Student: How does a binder grip a surface where charged and polar side chains, which are costly to strip of water, sit right beside greasy ones? The target is a 3-methylmercaptopropionyl-CoA ligase from Alphaproteobacteria, possibly just one domain, and the binder is a nanobody.

Target sequence: MSSIEIEETLYKNTKVLIAAVVARPDDKWGETPCAFIELKKDCKATEKEIIDFCKSHMANFKCPKKIIFQIIPKTSTGKIQKFQLREIVKEL

Starting nanobody: QVQLVESGGGLVQPGRSLRLSCAASGYSSSSHSMAWYRQAPGKQRELVASILSGGITNYADSVKGRFTISRDNGKNTVYLQMNSLKPEDTAVYYCNVIAYDYWGQGTQVTVSS

The two are predicted to dock like this:
């Protein structure tokens, strides 16, 4: 799973402020991408919209299977704290 | 079935405080990642604050330093303490289970003189 390729694709969407992709364990595929997205102010998007956007820019099997919208946690230097996102994925 | 019930909304003057509660039922364990959202008339729903299962909290820039999200470990209840309220905080406030996108019916907060 290439989180960087998916993240780069997501940043092509003008509604996306911050995107971060983490792995979700999956019985069928071993792992699947789960994308966390913080939208720009006053923007609206659905999970289906974001997945469809990815499908239009990359092979379907590479696309995230789950989109979660939330504030993306960052360090004081601006680094995305993916460990917090992995905690949420464990609840799935 | 997970059920979320928000309460604690009301009409208050600018500069005052309110505390919202979100009671969750249908979970066997109370340590789920939760968020508060708000939606003003004619506007999109926006994320306000989140609290992760491990206790880490995050806030939207517009509420940092004024709002505090917390959880009652002995109950399936998440709170939003809203201090220094402004007219722009007027909205229906919803709680949400982040991973599963479960929502309550919302509670109205109106900040007006």
């Amino acid at each position: 799973m290439s989180s960087i390729e998916i993240e780069e694709t997501l940043y092509k969407n003008t509604k996306v402020l911050i995107a971060a992709v983490v792995a979700r364990p999956d019985d069928k595929w071993g792992e699947t991408p789960c994308a966390f997205i913080e939208l720009k102010k006053d923007c609206k998007a659905t999970e289906k919209e974001i997945i469809d956007f990815c499908k239009s820019h990359m092979a379907n099997f590479k696309c995230p299977k789950k989109i979660i919208f939330q504030i993306i946690p960052k360090t004081s230097t601006g680094k995305i704290q993916k460990f917090q996102l992995r905690e949420i994925v464990k609840e799935l | 079935q997970v059920q979320l019930v928000e309460s604690g909304g009301g009409l208050v003057q600018p500069g005052r405080s309110l505390r919202l509660s979100c009671a969750a039922s249908g979970y066997s364990s109370s340590s789920h990642s939760m968020a508060w959202y708000r939606q003003a008339p004619g506007k999109q729903r926006e994320l306000v604050a989140s609290i992760l299962s491990g206790g880490i909290t995050n806030y939207a820039d517009s509420v940092k330093g004024r709002f505090t999200i917390s959880r009652d470990n002995g109950k399936n209840t998440v709170y939003l303490q809203m201090n220094s309220l402004k007219p722009e905080d007027t909205a229906v406030y919803y709680c949400n289970v982040i991973a599963y996108d479960y929502w309550g019916q919302g509670t109205q907060v109106t900040v007006s003189s």

Tutor: Nothing here has been made or assayed; both structures and binding outcomes are predictions. Numbering runs sequentially along each chain, without an antibody scheme.

At the start, binder S33 in CDR1, S53 in CDR2 and Y100 in CDR3 hydrogen-bond to E91 on a target helix. Along that helix, binder L52 and I56 together cover target F83, Q84 and I88, and binder N58 hydrogen-bonds to Q84. The framework contributes through Y37, Q44 and L47.

Student: What's the binding verdict on H32I+S50N+G54S?

Tutor: Favorable: stronger predicted binding, so this candidate becomes the current lead. In CDR2, S54 gains a hydrogen bond to target E87 where glycine has no lasting contact, and N50 now brushes target Q70. In CDR1, I32 only grazes target E91, as histidine does. A hydroxyl donating to a carboxylate is a plausible source of the gain, but none of the substitutions is isolated.

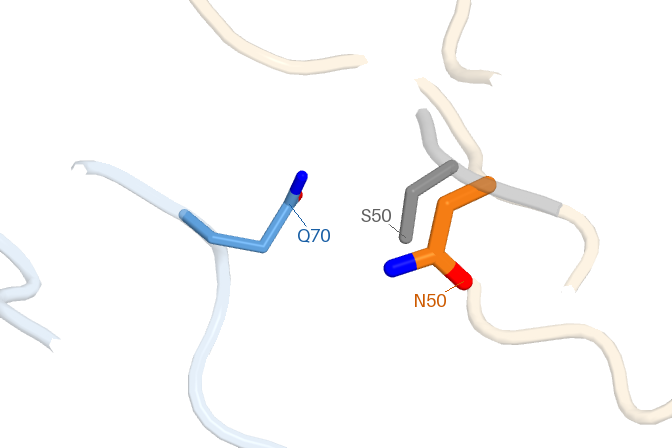
S50N near target Q70, with the old side chain gray, the new one orange and the target blue. Here and below, any dashes link polar atoms that lie close in one sampled model; the text counts only contacts that most of the models share.

Student: Does S29I make this a better or a worse binder?

Tutor: Neither; it is predicted to stay comparable. This CDR1 position makes no sustained contact with the target as serine or isoleucine, so the added hydrocarbon apparently has nothing to cover. The current lead keeps S29.

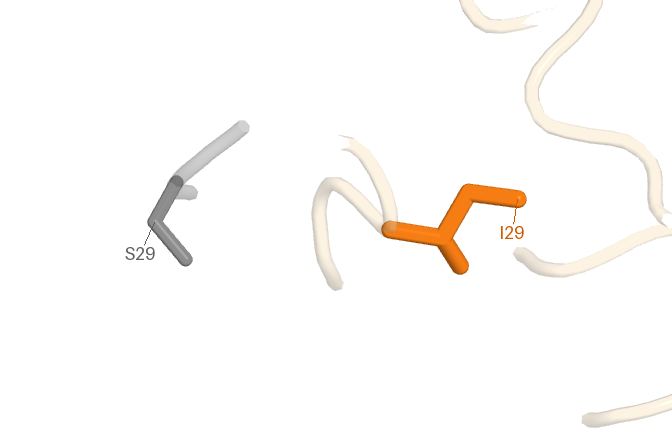
S29I, with the old binder laid onto the new pose and no target residue close enough to draw.

Student: Tighter or looser binding after S53L?

Tutor: Looser, by prediction, so S53 stays. This CDR2 serine hydrogen-bonds to target E91, whereas leucine only skims target E87 and E91. Framework Y37 also loses its hydrogen bond to the backbone of target F69. Leucine's side chain cannot donate a hydrogen bond, which probably makes it a poor neighbor for those carboxylates.

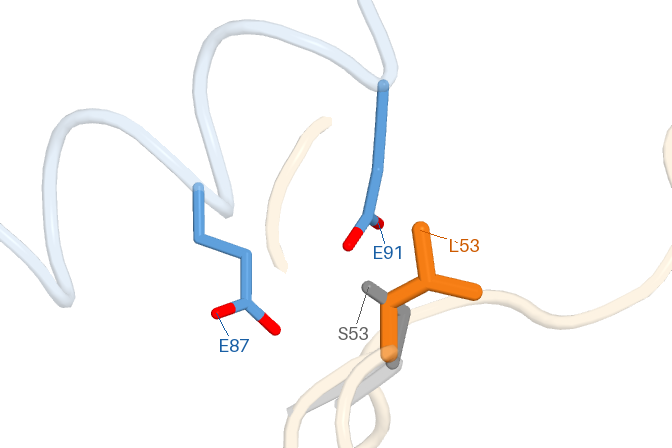
S53L beside target E87 and E91.

Student: How does S33I+A35Y+Y100F fare compared with the current lead?

Tutor: It is predicted to fare far worse and is dropped. No reliable bound arrangement emerges, so the new contacts are unknown. In the current lead, binder S33 hydrogen-bonds to target E91 through both backbone and side chain, its CDR1 neighbor A35 grazes target Q70, and binder Y100 bonds to the E91 backbone. Removing hydroxyls while adding bulk to CDR1 could cost bonds and cause crowding, but the blame cannot be divided.

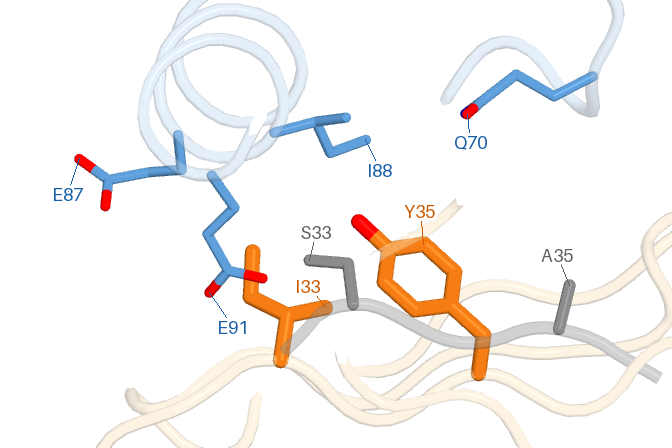
S33I+A35Y with target Q70, E87, I88 and E91.

Student: With N50S+S54K+I56N, would the binder hold the target more firmly?

Tutor: No, much less firmly in the prediction, and the current lead stands. These CDR2 substitutions replace N50 near target Q70, the S54 hydroxyl bonded to target E87, and the I56 hydrocarbon resting on target F83 and Q84. A polar asparagine may suit the F83 ring poorly, though the candidate has no trustworthy pose in which to check that.

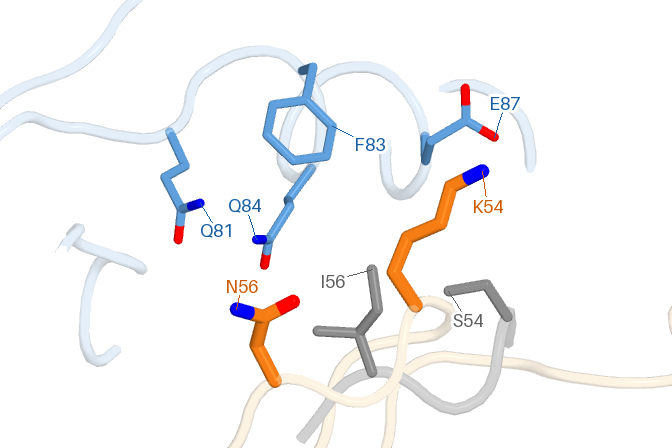
I56N+S54K with target Q81, F83, Q84 and E87.

Student: What's the verdict on S54K+I56V+Y100H?

Tutor: Indifferent: no real change in predicted binding, so none is carried forward. Binder K54 trades serine's hydrogen bond for packing and a salt bridge with target E87. Binder V56 keeps target Q84 but loses F83, while binder N58 picks up target P73. In CDR3, H100 retains tyrosine's bond to the target E91 backbone and its contact with target L92, but stops packing against E91. Gains and losses may be cancelling.

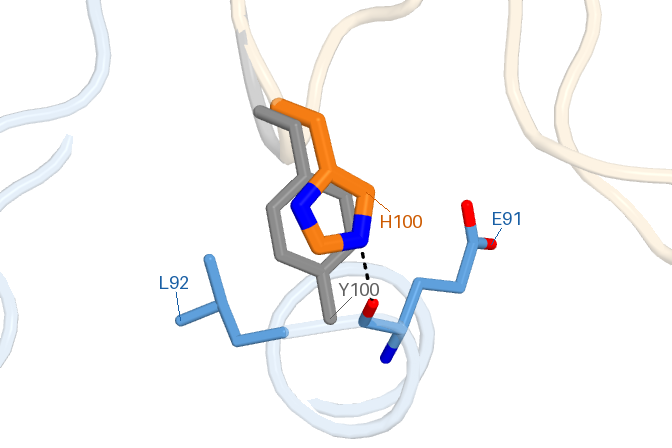
Y100H beside target E91 and L92.

Student: Does I56V alone give a better or a worse binder?

Tutor: A worse binder, as modelled, so I56 stays. Valine is one carbon smaller and again reaches target Q84 but not F83. The new contact between binder N58 and target P73 evidently doesn't compensate. I infer that covering the F83 ring matters, and that S54K, Y100H or both offset this cost in the previous candidate.

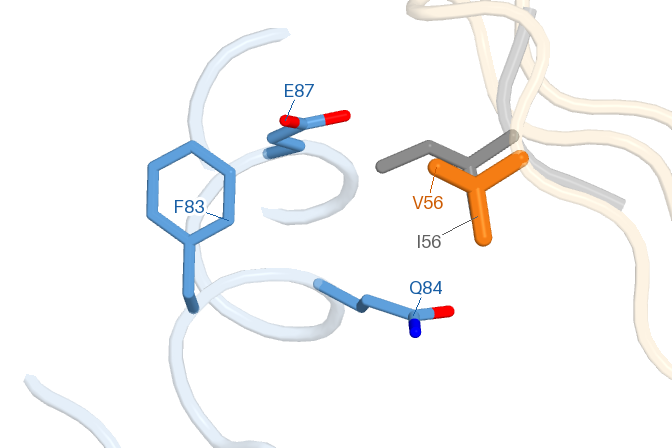
I56V with target F83, Q84 and E87.

Student: Tighter or looser after I32T?

Tutor: Neither, really, in the prediction, and the current lead keeps I32. Both side chains merely brush target E91 from CDR1. With so little contact, exchanging one branched residue for a smaller, more polar one seems to matter little.

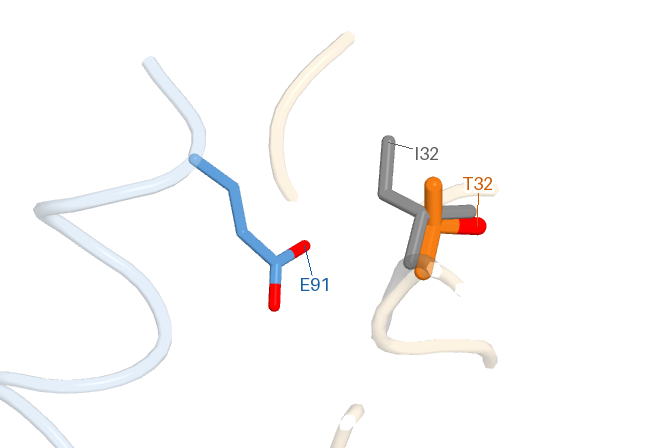
I32T near target E91.

Student: How does S54K+I56E+Y59V fare against the target?

Tutor: It fares far worse than the current lead in the calculations and is set aside. Binder K54 lies against target E87, with neither serine's hydrogen bond nor a salt bridge. Binder E56 keeps target Q84 but loses F83, and binder V59 grazes target I71 as tyrosine does. Glutamate gives up hydrophobic contact and brings negative charge near target E87, a likely penalty, although the other CDR2 substitutions may contribute.

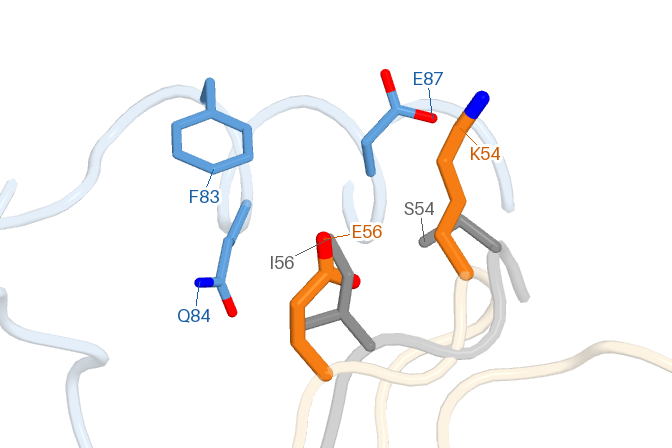
I56E+S54K with target F83, Q84 and E87.

Student: Would N58T+I98Y+A99V hold on more firmly?

Tutor: No, it is expected to hold far less firmly and is not kept. In the current lead, binder N58 hydrogen-bonds to target Q84, while in CDR3, I98 sits against target Q70 and I88 and A99 against target L92. Threonine may be too short for that bond, and the larger CDR3 residues may not fit. Both ideas are guesses, since the candidate cannot be placed with confidence.

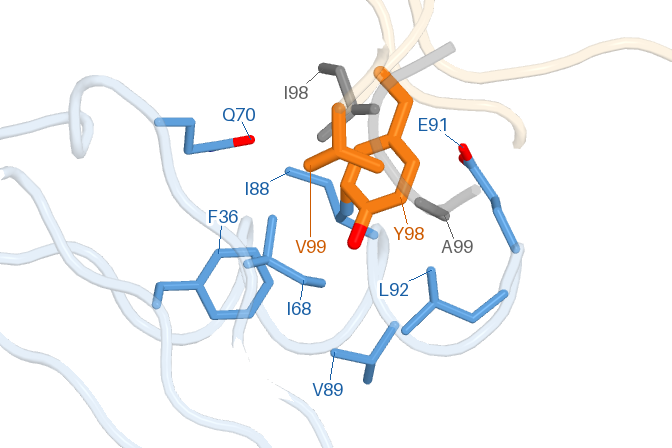
I98Y+A99V with surrounding target residues, including Q70, I88 and L92.

Student: What's the binding verdict on L52Q?

Tutor: Strongly unfavorable: much weaker predicted binding, so L52 stays. This CDR2 leucine nestles against Q84, E87 and I88 on the target helix, and with glutamine no dependable pose remains. The two are similar in size, which suggests that this spot needs a nonpolar side chain to cover I88 and the carbon stems of its polar neighbors.

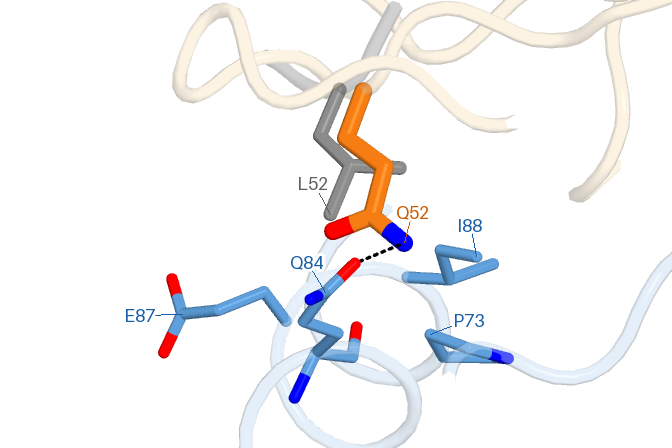
L52Q with target P73, Q84, E87 and I88.

Student: Does Y59F+A99G+Y100H turn it into a better or a worse binder?

Tutor: A far better binder, by prediction, and it becomes the current lead. In CDR3, G99 gives up alanine's contact with target L92 and makes a backbone hydrogen bond to target K66. H100 has no persistent contact, where tyrosine engages target E91 and L92. In CDR2, F59 still only grazes target I71.

Elsewhere, binder S53 and the backbone of binder S54 gain hydrogen bonds to target E87, and framework Y37 switches its bond from the target F69 backbone to Q70. Glycine's flexibility may let the binder settle differently, but no single substitution can take the credit.

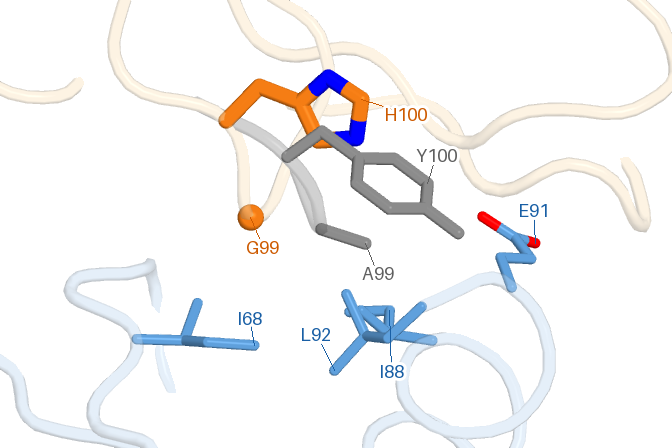
A99G+Y100H with target I68, I88, E91 and L92.

Student: Tighter or looser after S33I+S54K+F59Y?

Tutor: Far looser, the prediction says, and the current lead is unchanged. No credible pose shows the new contacts. The candidate removes the binder hydroxyls that bond to target E91 and E87, and restores tyrosine near target I71. S33I is a suspect because both candidates carrying it do badly, whereas S54K is tolerated in one combination. Still, it never appears alone.

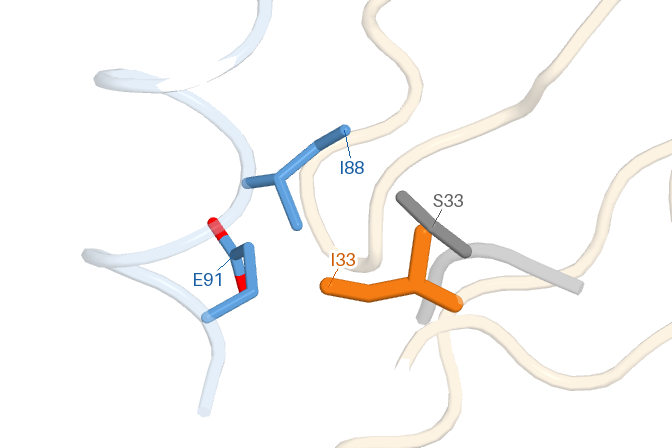
S33I beside target I88 and E91.

Student: How does I56R fare compared with the current lead?

Tutor: It fares worse in the model, so isoleucine remains. Arginine still lies against target F83 and Q84, and binder N58 gains target P73, so the contacts don't explain the drop. Perhaps a flexible, charged chain covers the ring less effectively than a compact, nonpolar one.

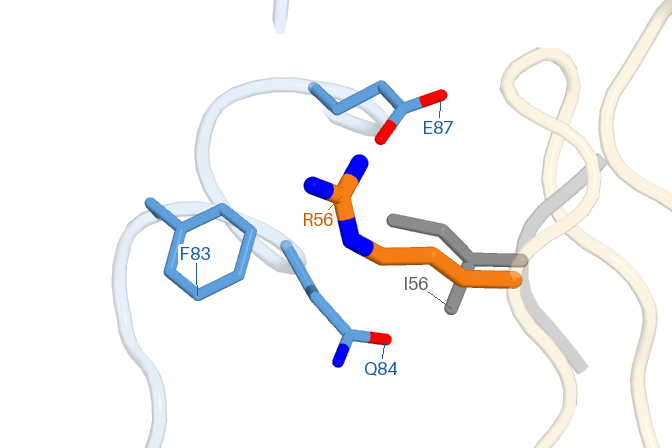
I56R with target F83, Q84 and E87.

Student: Would I98H give a firmer hold?

Tutor: No, a weaker predicted hold, so I98 stays. Isoleucine in CDR3 rests against target Q70 and I88; histidine keeps I88 and hydrogen-bonds to Q70. However, binder Y37 and N50 lose the bonds they make to Q70 in the current lead, with Y37 returning to the target F69 backbone. Framework Q44 also shifts from target D42 to L39 and the A45 backbone. The new bond seems to come at the expense of an existing network.

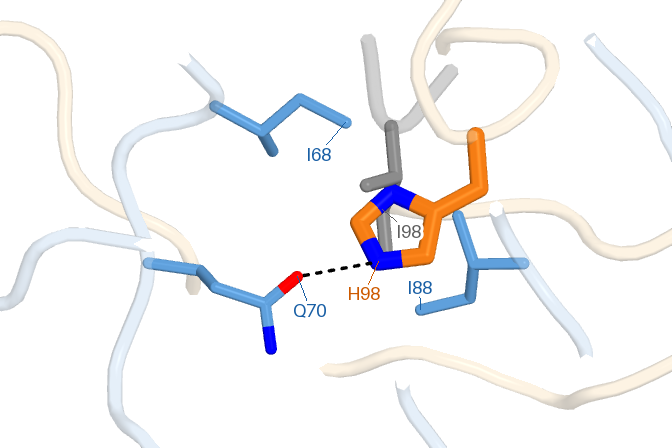
I98H with target I68, Q70 and I88.

Student: What's the verdict on I32R?

Tutor: Favorable: stronger computed binding, making this the current lead. Arginine in CDR1 only brushes target E91, as isoleucine does, so direct contacts don't account for the gain. Longer-range attraction to the acidic helix is plausible, and fits the lack of effect from uncharged threonine, but no salt bridge appears.

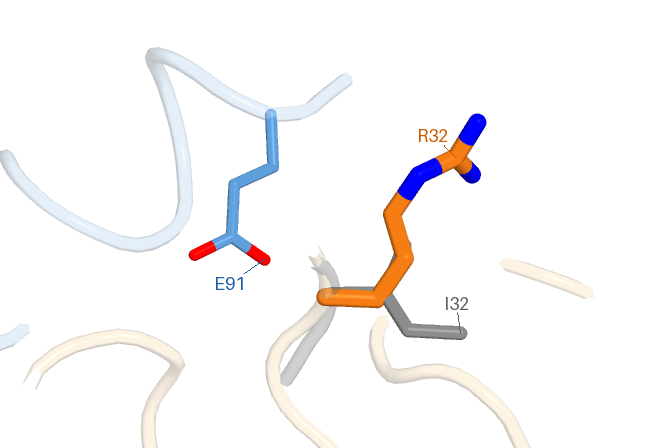
I32R near target E91.

Student: Which design comes out best overall?

Tutor: That one, carrying H32R+S50N+G54S+Y59F+A99G+Y100H. It is predicted to bind far better than the starting nanobody, and its interface is modelled with confidence.

Final sequence: QVQLVESGGGLVQPGRSLRLSCAASGYSSSSRSMAWYRQAPGKQRELVANILSSGITNFADSVKGRFTISRDNGKNTVYLQMNSLKPEDTAVYYCNVIGHDYWGQGTQVTVSS

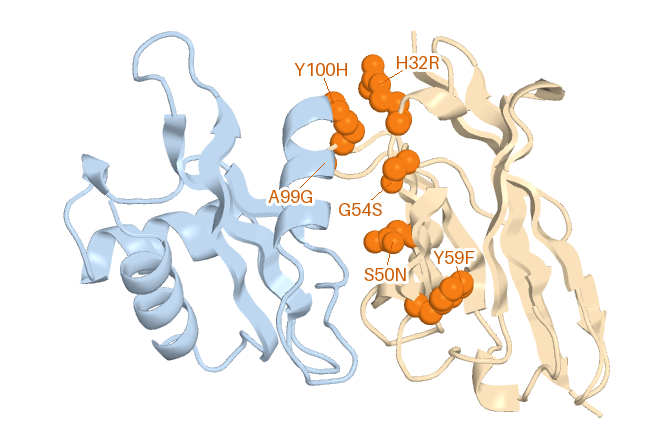
The whole final complex, with the target pale blue, the binder pale orange and side chains that differ from the start as orange spheres.

Student: So what does this target want from a binder?

Tutor: The predictions favor small hydrogen-bond donors facing the helix's glutamates: binder S33 and S53 for target E91, and binder S54 for target E87. Beside them, they favor branched hydrocarbons: binder L52 and I98 on target I88, and binder I56 reaching target F83. Binder Y37 and N50 bond to target Q70 and binder N58 to target Q84, while framework L47 rests on target Q70 and I71 and framework Q44 on target D42 and K44. Arginine is favored at binder position 32, as are F59, G99 and H100 as a set.

The predictions argue against polar replacements for binder L52 or I98, a shorter or charged side chain in place of I56, and a greasy one in place of S53 or probably S33. They also favor judging any new hydrogen bond by what it displaces.